# Side-chain swaps in a minibinder for Shewanella Cas2

The target is the CRISPR-associated endoribonuclease Cas2 from Shewanella.

Target sequence: MSNHKYQFLICYDIREPRRLQKLQRLLRRHCLKLQASVYLFKGNSQAGESLRQQISQHIDRRQDDVRVYQLSLHCLCEFYGLLPWPKEIFYADLPVFRHQPLIAHAAQAK

Starting binder: MKPKYEFKVKDSKDLLEIMLEAIEVANETGYLVIVQYFGKSRKAYVTVYDENGNPVPVPKFYR

Backbone model:
């Protein structure tokens, strides 16, 4: 928890089945699956850079689409009541994905 | 005038798309973007605040 400075959403469309399976195995080892073709990474900067390098090694830049969205404190997501994703993303203590009504940055911006 | 954008969420893909667009706006502008999802009503709301904390309209969220 204390060294988790990097949070990414990884979204992909891999056009070749063997590359897809290899990428999925990589992501399952290091990330939390949110839904089909969407994974969440949380880790330190070294682990994040290593993962991004490994992802680039598993894709064909001409055929595949991989998007990596770094989550920031400038974009906060609050979820109330029933969740559309597995609850595990909230147990991972992700400050930009909150299951509570209060947003610290919005309160401080006022 | 309240630039609070409301979206009906049919499934998790709708919510993910809204969140990805919100992240892009936050990265492009540096503004604070807040997405609120209410599971009971299955609605999401997006609000954008400038550097002074004032709500701002962002045409990208007009569908």
């Amino acid at each position: 928890m204390s060294n988790h400075k990097y949070q990414f959403l990884i979204c992909y469309d891999i056009r070749e089945p063997r590359r897809l399976q290899k990428l999925q195995r990589l992501l399952r080892r290091h990330c939390l699956k949110l839904q089909a073709s969407v994974y969440l990474f949380k880790g330190n900067s070294q682990a994040g850079e290593s993962l991004r390098q490994q992802i680039s090694q598993h894709i064909d830049r001409r055929q595949d689409d991989v998007r990596v969205y770094q989550l920031s404190l400038h974009c906060l997501c609050e979820f109330y009541g029933l969740l559309p994703w597995p609850k595990e993303i909230f147990y991972a203590d992700l400050p930009v994905f909150r299951h509570q009504p209060l947003i610290a940055h919005a309160a401080q911006a006022k | 005038m309240k630039p609070k954008y409301e979206f009906k969420v049919k499934d998790s893909k709708d919510l993910l798309e809204i969140m990805l667009e919100a992240i892009e706006v936050a990265n492009e502008t540096g503004y604070l973007v807040i997405v609120q999802y209410f599971g009971k009503s299955r609605k999401a709301y997006v609000t954008v605040y400038d550097e002074n904390g004032n709500p701002v309209p962002v045409p990208k969220f007009y569908r």

Every structure and binding outcome here comes from computation, not experiment.

## Step 1: S12V/L32F/I34R

Binder S12 hydrogen-bonds to target Q35 and touches P84, L32 rests on target H74 and L76, and I34 grazes target L76 and E78. Does S12V/L32F/I34R hurt binding?

Prediction: Yes, it hurts, leaving no reliable pose. Valine cannot make serine's side-chain hydrogen bond, which is one possible cause.

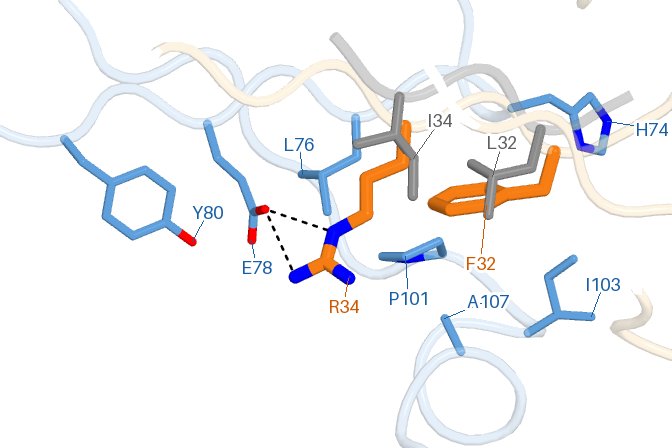
L32F and I34R near target H74, L76 and E78, with old side chains gray, new ones orange and target residues blue. Throughout, dashed lines are the polar contacts of just the one model drawn; the description keeps to bonds found in a majority of the models.

## Step 2: I34V/Y37H

Binder I34 is peripheral, while Y37 pairs backbones with target E78 and Y80 and contacts F79 and P84. Determine whether I34V/Y37H retains, exceeds or falls short of the binding of the current lead, still the starting design.

Prediction: It falls short, with uncertain placement. Both side chains shrink, but the cause is unclear.

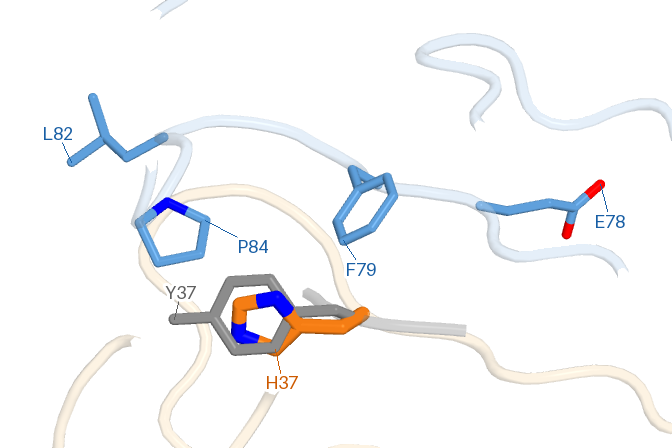
Y37H laid onto the earlier pose, near target F79 and P84.

## Step 3: G30A/V33W/Q36W

Binder G30 and V33 make backbone hydrogen bonds to target H74, and V33 also to L76. Binder Q36 hydrogen-bonds to target E78 and touches Y80. Does G30A/V33W/Q36W enhance binding?

Prediction: No, it reduces binding, and no clear pose emerges. Two tryptophans may crowd the paired strands.

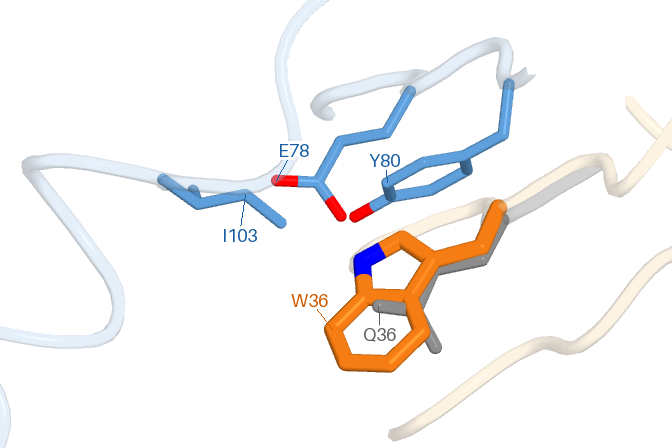
Q36W laid onto the earlier pose, near target E78 and Y80.

## Step 4: L20H/G53I

Binder L20, in the first helix, leans on target Y69; G53 sits in a loop without lasting target contact. Does L20H/G53I hurt binding?

Prediction: Yes, and the pose becomes doubtful. Histidine may suit Y69 less than leucine does, or isoleucine may strain the loop.

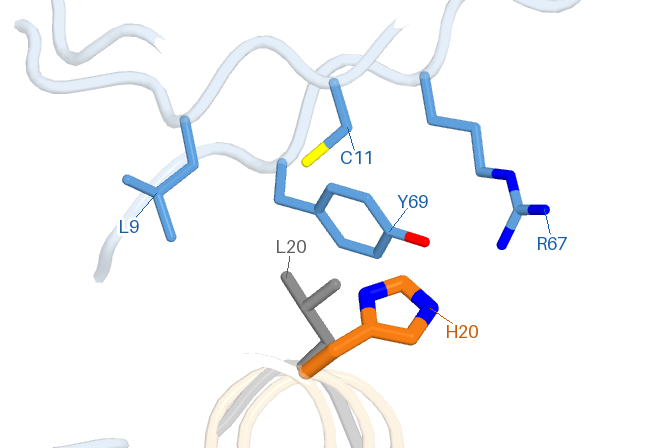
L20H laid onto the earlier pose, near target C11 and Y69.

## Step 5: G30N/V35L

Binder G30 holds target H74 through its backbone. Binder V35 pairs with target L76 and E78 and touches C77. How does G30N/V35L compare with the current lead?

Prediction: It far exceeds it and becomes the current lead. The backbone bonds persist, N30 adds packing against target H74, and L35 still meets C77. Binder V33 gains target C75, though L15 and M19 lose target F79. A snugger fit along the strand may explain the gain, but neither swap is isolated.

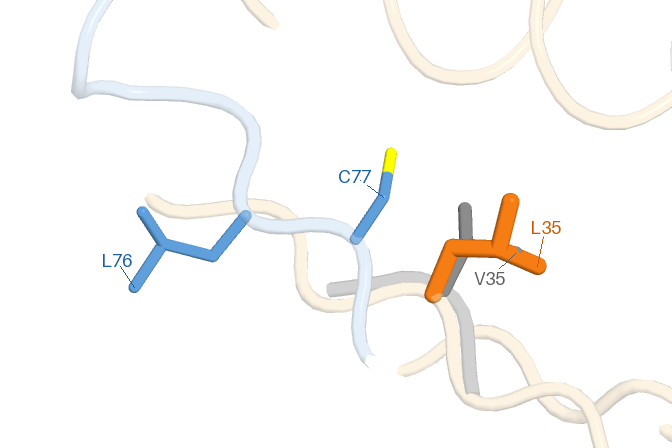
V35L beside target L76 and C77.

## Step 6: L15F/Y37W

Binder L15 touches target P84 and W85, and Y37 touches target F79 and P84. Does L15F/Y37W enhance binding?

Prediction: No, it reduces binding greatly. F15 adds target F79, while W37 adds target L83 and a hydrogen bond to the L82 backbone. However, binder N30 loses its bond to target H74, and L32 loses contact with it too. Bulk at one end may unseat the other.

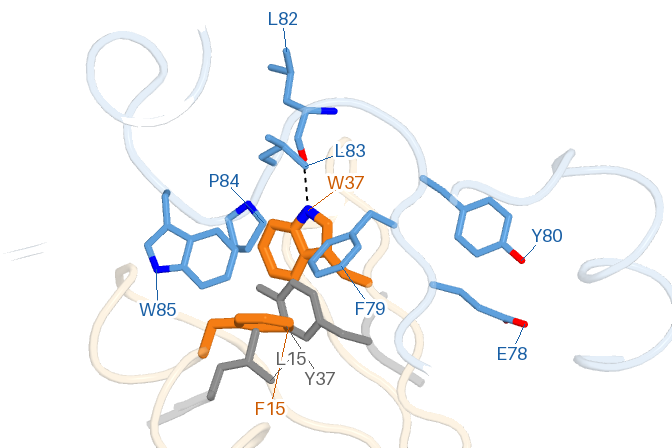
Y37W and L15F among target F79, L82, L83, P84 and W85.

## Step 7: L20Y/N27Q/V33M

Binder L20 meets target Y69, N27 hydrogen-bonds to the target Q70 backbone, and V33 rests on target C75. Does L20Y/N27Q/V33M hurt binding?

Prediction: Yes, severely, with no dependable pose. All three side chains lengthen, perhaps beyond the available room.

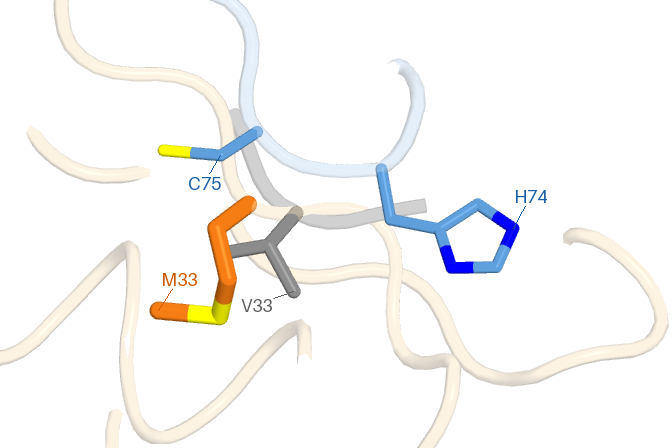
V33M beside target H74 and C75.

## Step 8: V33H/Q36R

Binder V33 lies against target C75, and Q36 bonds to target E78 beside Y80. Determine whether V33H/Q36R retains, exceeds or falls short of the current lead's binding.

Prediction: It falls far short. H33 keeps valine's contacts, R36 forms a salt bridge with target E78, and binder L15 and N27 gain target F79 and S72 respectively. Yet binder S12 loses target W85, and N30 its bond to target H74. The salt bridge apparently cannot offset a shifted fit.

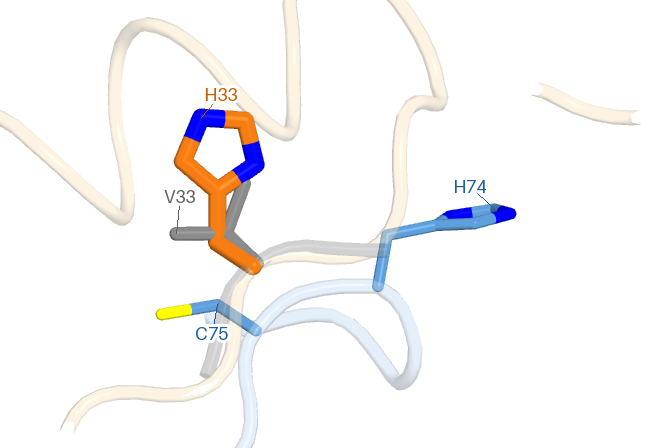
V33H beside target H74 and C75.

## Step 9: S12M/E24M/F38E

Binder S12 engages target Q35 and W85, E24 touches target Y69, and F38 lies on target Y80. Does S12M/E24M/F38E enhance binding?

Prediction: No, binding drops sharply and placement is unresolved. Losing both a hydroxyl and an aromatic ring may remove useful anchors.

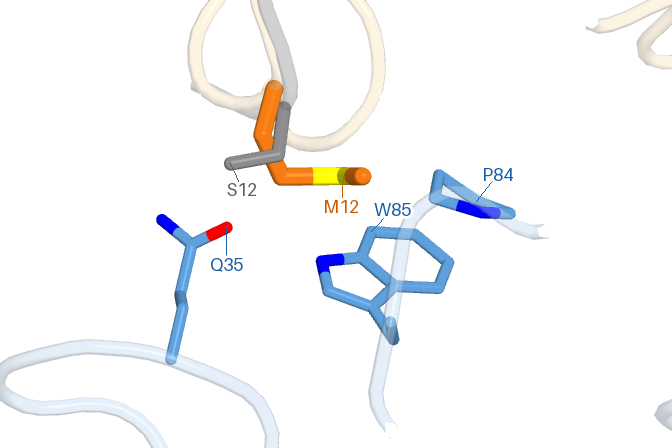
S12M laid onto the earlier pose, near target Q35, P84 and W85.

## Step 10: N27D/Y37E/F38Y

Binder N27 bonds to the target Q70 backbone, while Y37 and F38 cover target F79 and Y80. Does N27D/Y37E/F38Y hurt binding?

Prediction: Yes, badly, and no trustworthy pose remains. Aspartate lacks asparagine's side-chain hydrogen-bond donor, and glutamate probably suits the nonpolar F79 poorly.

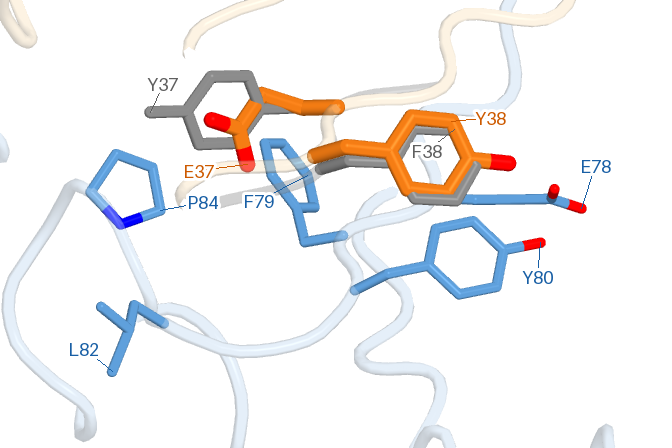
Y37E and F38Y laid onto the earlier pose, near target F79 and Y80.

## Step 11: L15I/L16Y/Q36K

Binder L15 contacts target P84 and W85, L16 contacts target Q35 and V38, and Q36 bonds to target E78. How does L15I/L16Y/Q36K compare with the current lead?

Prediction: It falls far short, without a settled pose. Reshaping two neighbouring leucines may spoil the helix's fit, although lysine could also contribute.

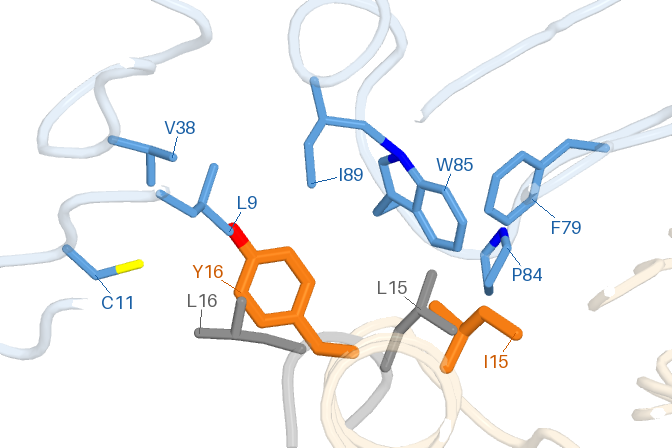
L16Y and L15I near target V38, P84 and W85.

## Step 12: N27Q/F38D

Binder N27 reaches the target Q70 backbone, and F38 rests on target Y80. Does N27Q/F38D enhance binding?

Prediction: No, it reduces binding greatly, leaving the pose uncertain. Glutamine may overreach the hydrogen bond, and aspartate cannot supply ring-to-ring packing.

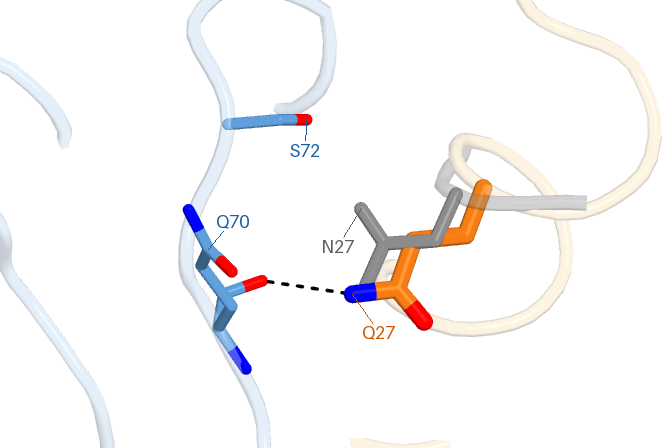
N27Q near target Q70 and S72.

## Step 13: Y31S/L35M

Binder Y31, in a loop, only brushes target H74; L35 sits on target C77. Does Y31S/L35M hurt binding?

Prediction: Yes, substantially. S31 remains marginal and M35 adds target F79, but binder N30 loses its bond to target H74. That bond also disappears in steps 6 and 8, suggesting that it marks a well-seated loop.

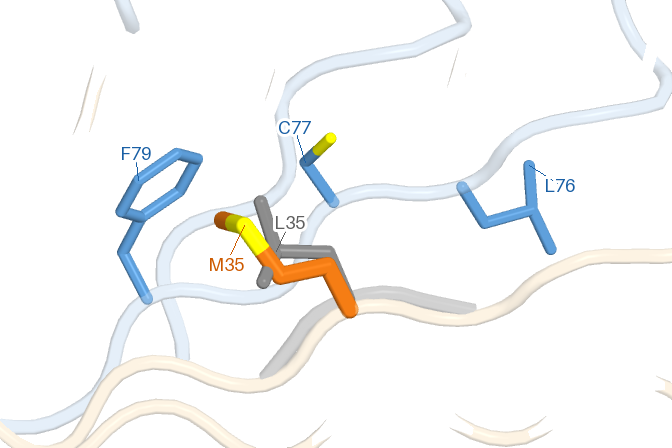
L35M beside target L76, C77 and F79.

## Step 14: L20A/E24L/L35D

Binder L20 and E24 both contact target Y69, and L35 covers target C77. Determine whether L20A/E24L/L35D retains, exceeds or falls short of the current lead's binding.

Prediction: It falls far short, with no credible pose. Alanine offers Y69 less surface, and aspartate probably buries a charge at a nonpolar site.

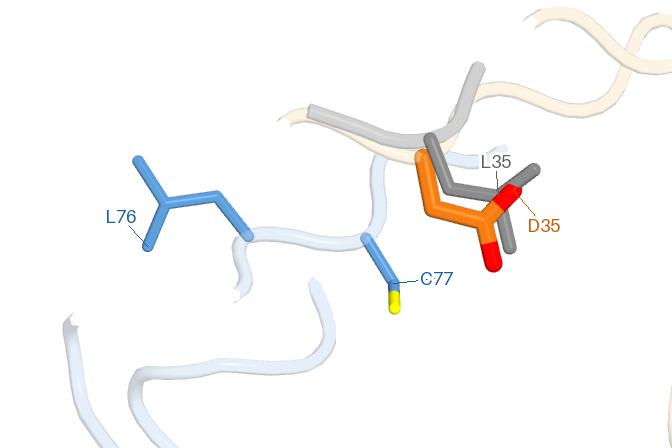
L35D laid onto the earlier pose, near target L76 and C77.

## Step 15: L15I/L35W/Q36F

Binder L15 meets target P84 and W85, L35 meets target C77, and Q36 bonds to target E78. Does L15I/L35W/Q36F enhance binding?

Prediction: No, binding falls steeply and placement is unreliable. Tryptophan may overfill the space by C77, and phenylalanine cannot replace glutamine's hydrogen bond.

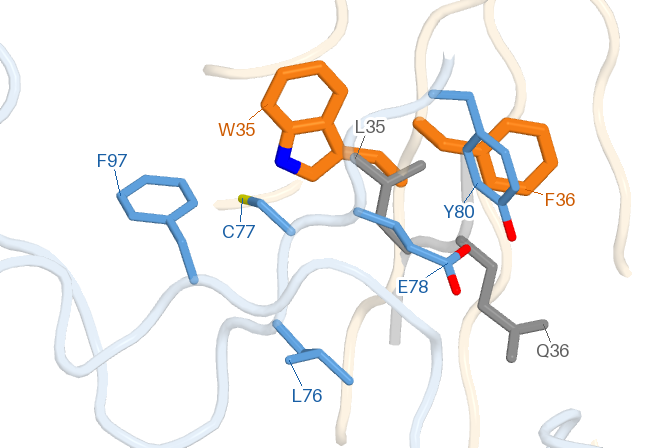
L35W and Q36F near target C77, E78 and Y80.

## Step 16: M19I/V33L

Binder M19 nestles among target C77, W85 and F97, while V33 touches target C75. Does M19I/V33L hurt binding?

Prediction: Yes, it hurts. Both new residues keep the old contacts, I19 adds target F79, and binder S12 gains target P84. However, binder I23, A26 and N27 lose target L71, C75 and Q70 respectively, suggesting that the end of the helix lifts away.

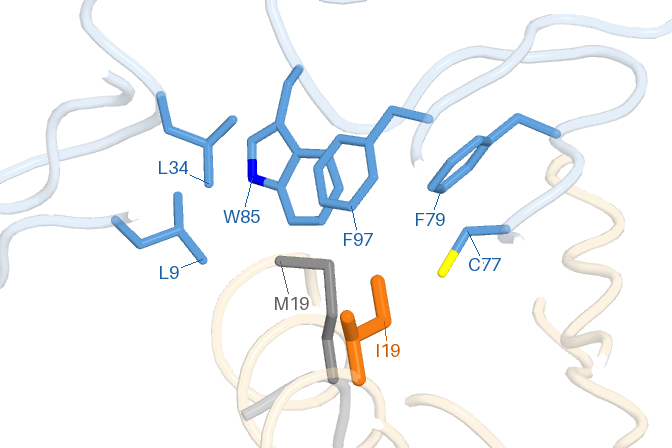
M19I among target C77, F79, W85 and F97.

## Step 17: N27E/G39S

Binder N27 bonds to the target Q70 backbone, and G39, just past the strand, pairs backbones with target Y80. How does N27E/G39S compare with the current lead?

Prediction: It falls far short, and the pose is unresolved. Glutamate's missing side-chain donor may matter, but serine's effect cannot be separated here.

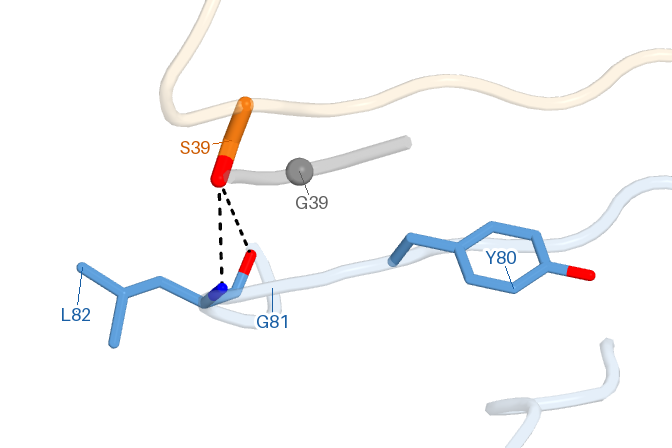
G39S beside target Y80, G81 and L82.

## Step 18: L32F/Y37H/G39S

Binder L32 touches target H74 and L76, Y37 touches target F79 and P84, and G39 bonds to target Y80. Does L32F/Y37H/G39S enhance binding?

Prediction: Yes, it enhances binding and becomes the current lead. F32 keeps target H74 but loses L76; H37 keeps its strand pairing and target F79 but loses P84. S39 adds hydrogen bonds to the backbones of target Y80 and L82 and rests against L82, while binder L15 regains target F79.

Serine's bonds plausibly secure the strand's end, though no swap is isolated. All three appear earlier in losing combinations, so context evidently matters.

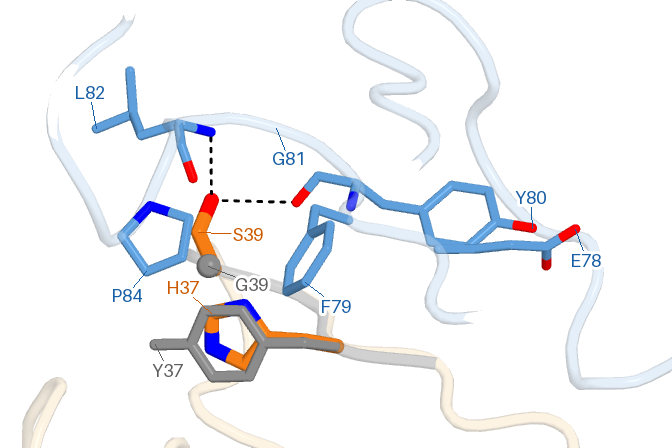
Y37H and G39S beside target F79, Y80 and L82.

## Step 19: K4R/V33K

Binder K4 has no persistent target contact, while V33 pairs with target H74 and L76 and touches C75. Does K4R/V33K hurt binding?

Prediction: Yes, severely, with no convincing pose. A long, charged lysine beside C75 is a likelier cause than the conservative swap at position 4.

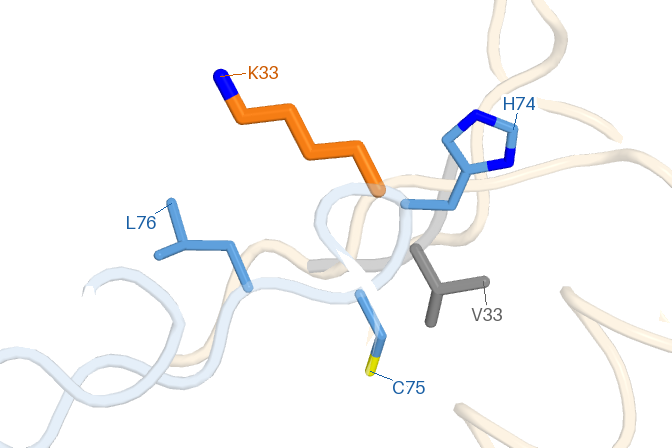
V33K laid onto the earlier pose, near target H74, C75 and L76.

## The final design

The best design comes from step 18 and carries G30N/L32F/V35L/Y37H/G39S. It has a confidently modelled interface and is predicted to bind far better than the start.

Final binder: MKPKYEFKVKDSKDLLEIMLEAIEVANETNYFVILQHFSKSRKAYVTVYDENGNPVPVPKFYR

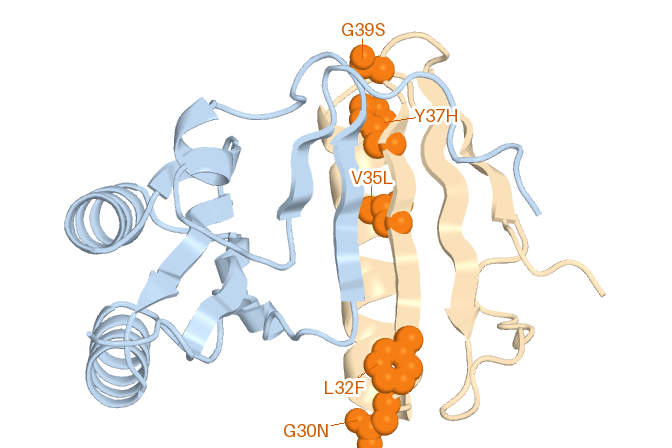
The final complex, with the target pale blue, the binder pale orange and side chains changed from the start as orange spheres.

## What this target wants

The predictions favor a binder strand, positions 33 to 39, paired with the backbone of target H74, L76, E78 and Y80. Along it, they favor compact V33 at target C75, medium-sized nonpolar L35 at C77, polar Q36 at E78, and rings at binder 37 and 38 against target F79 and Y80. At its ends, binder N30 and F32 hold target H74, while S39 bonds to target Y80 and L82.

On the helix, they favor nonpolar L15, L16 and M19 around target W85, with binder L20 and I23 against target Y69 and L71. Short polar residues flank these: binder S12 bonds to target Q35, and N27 to target Q70.

They disfavor combinations that enlarge binder 33, replace N27 or Q36, put tryptophan at 35 or 37, or place acids at 35, 37 or 38. Because swaps always come in groups, these preferences remain inferences. Above all, the predictions warn against gaining a local contact while loosening the hold around target Q70 to C75.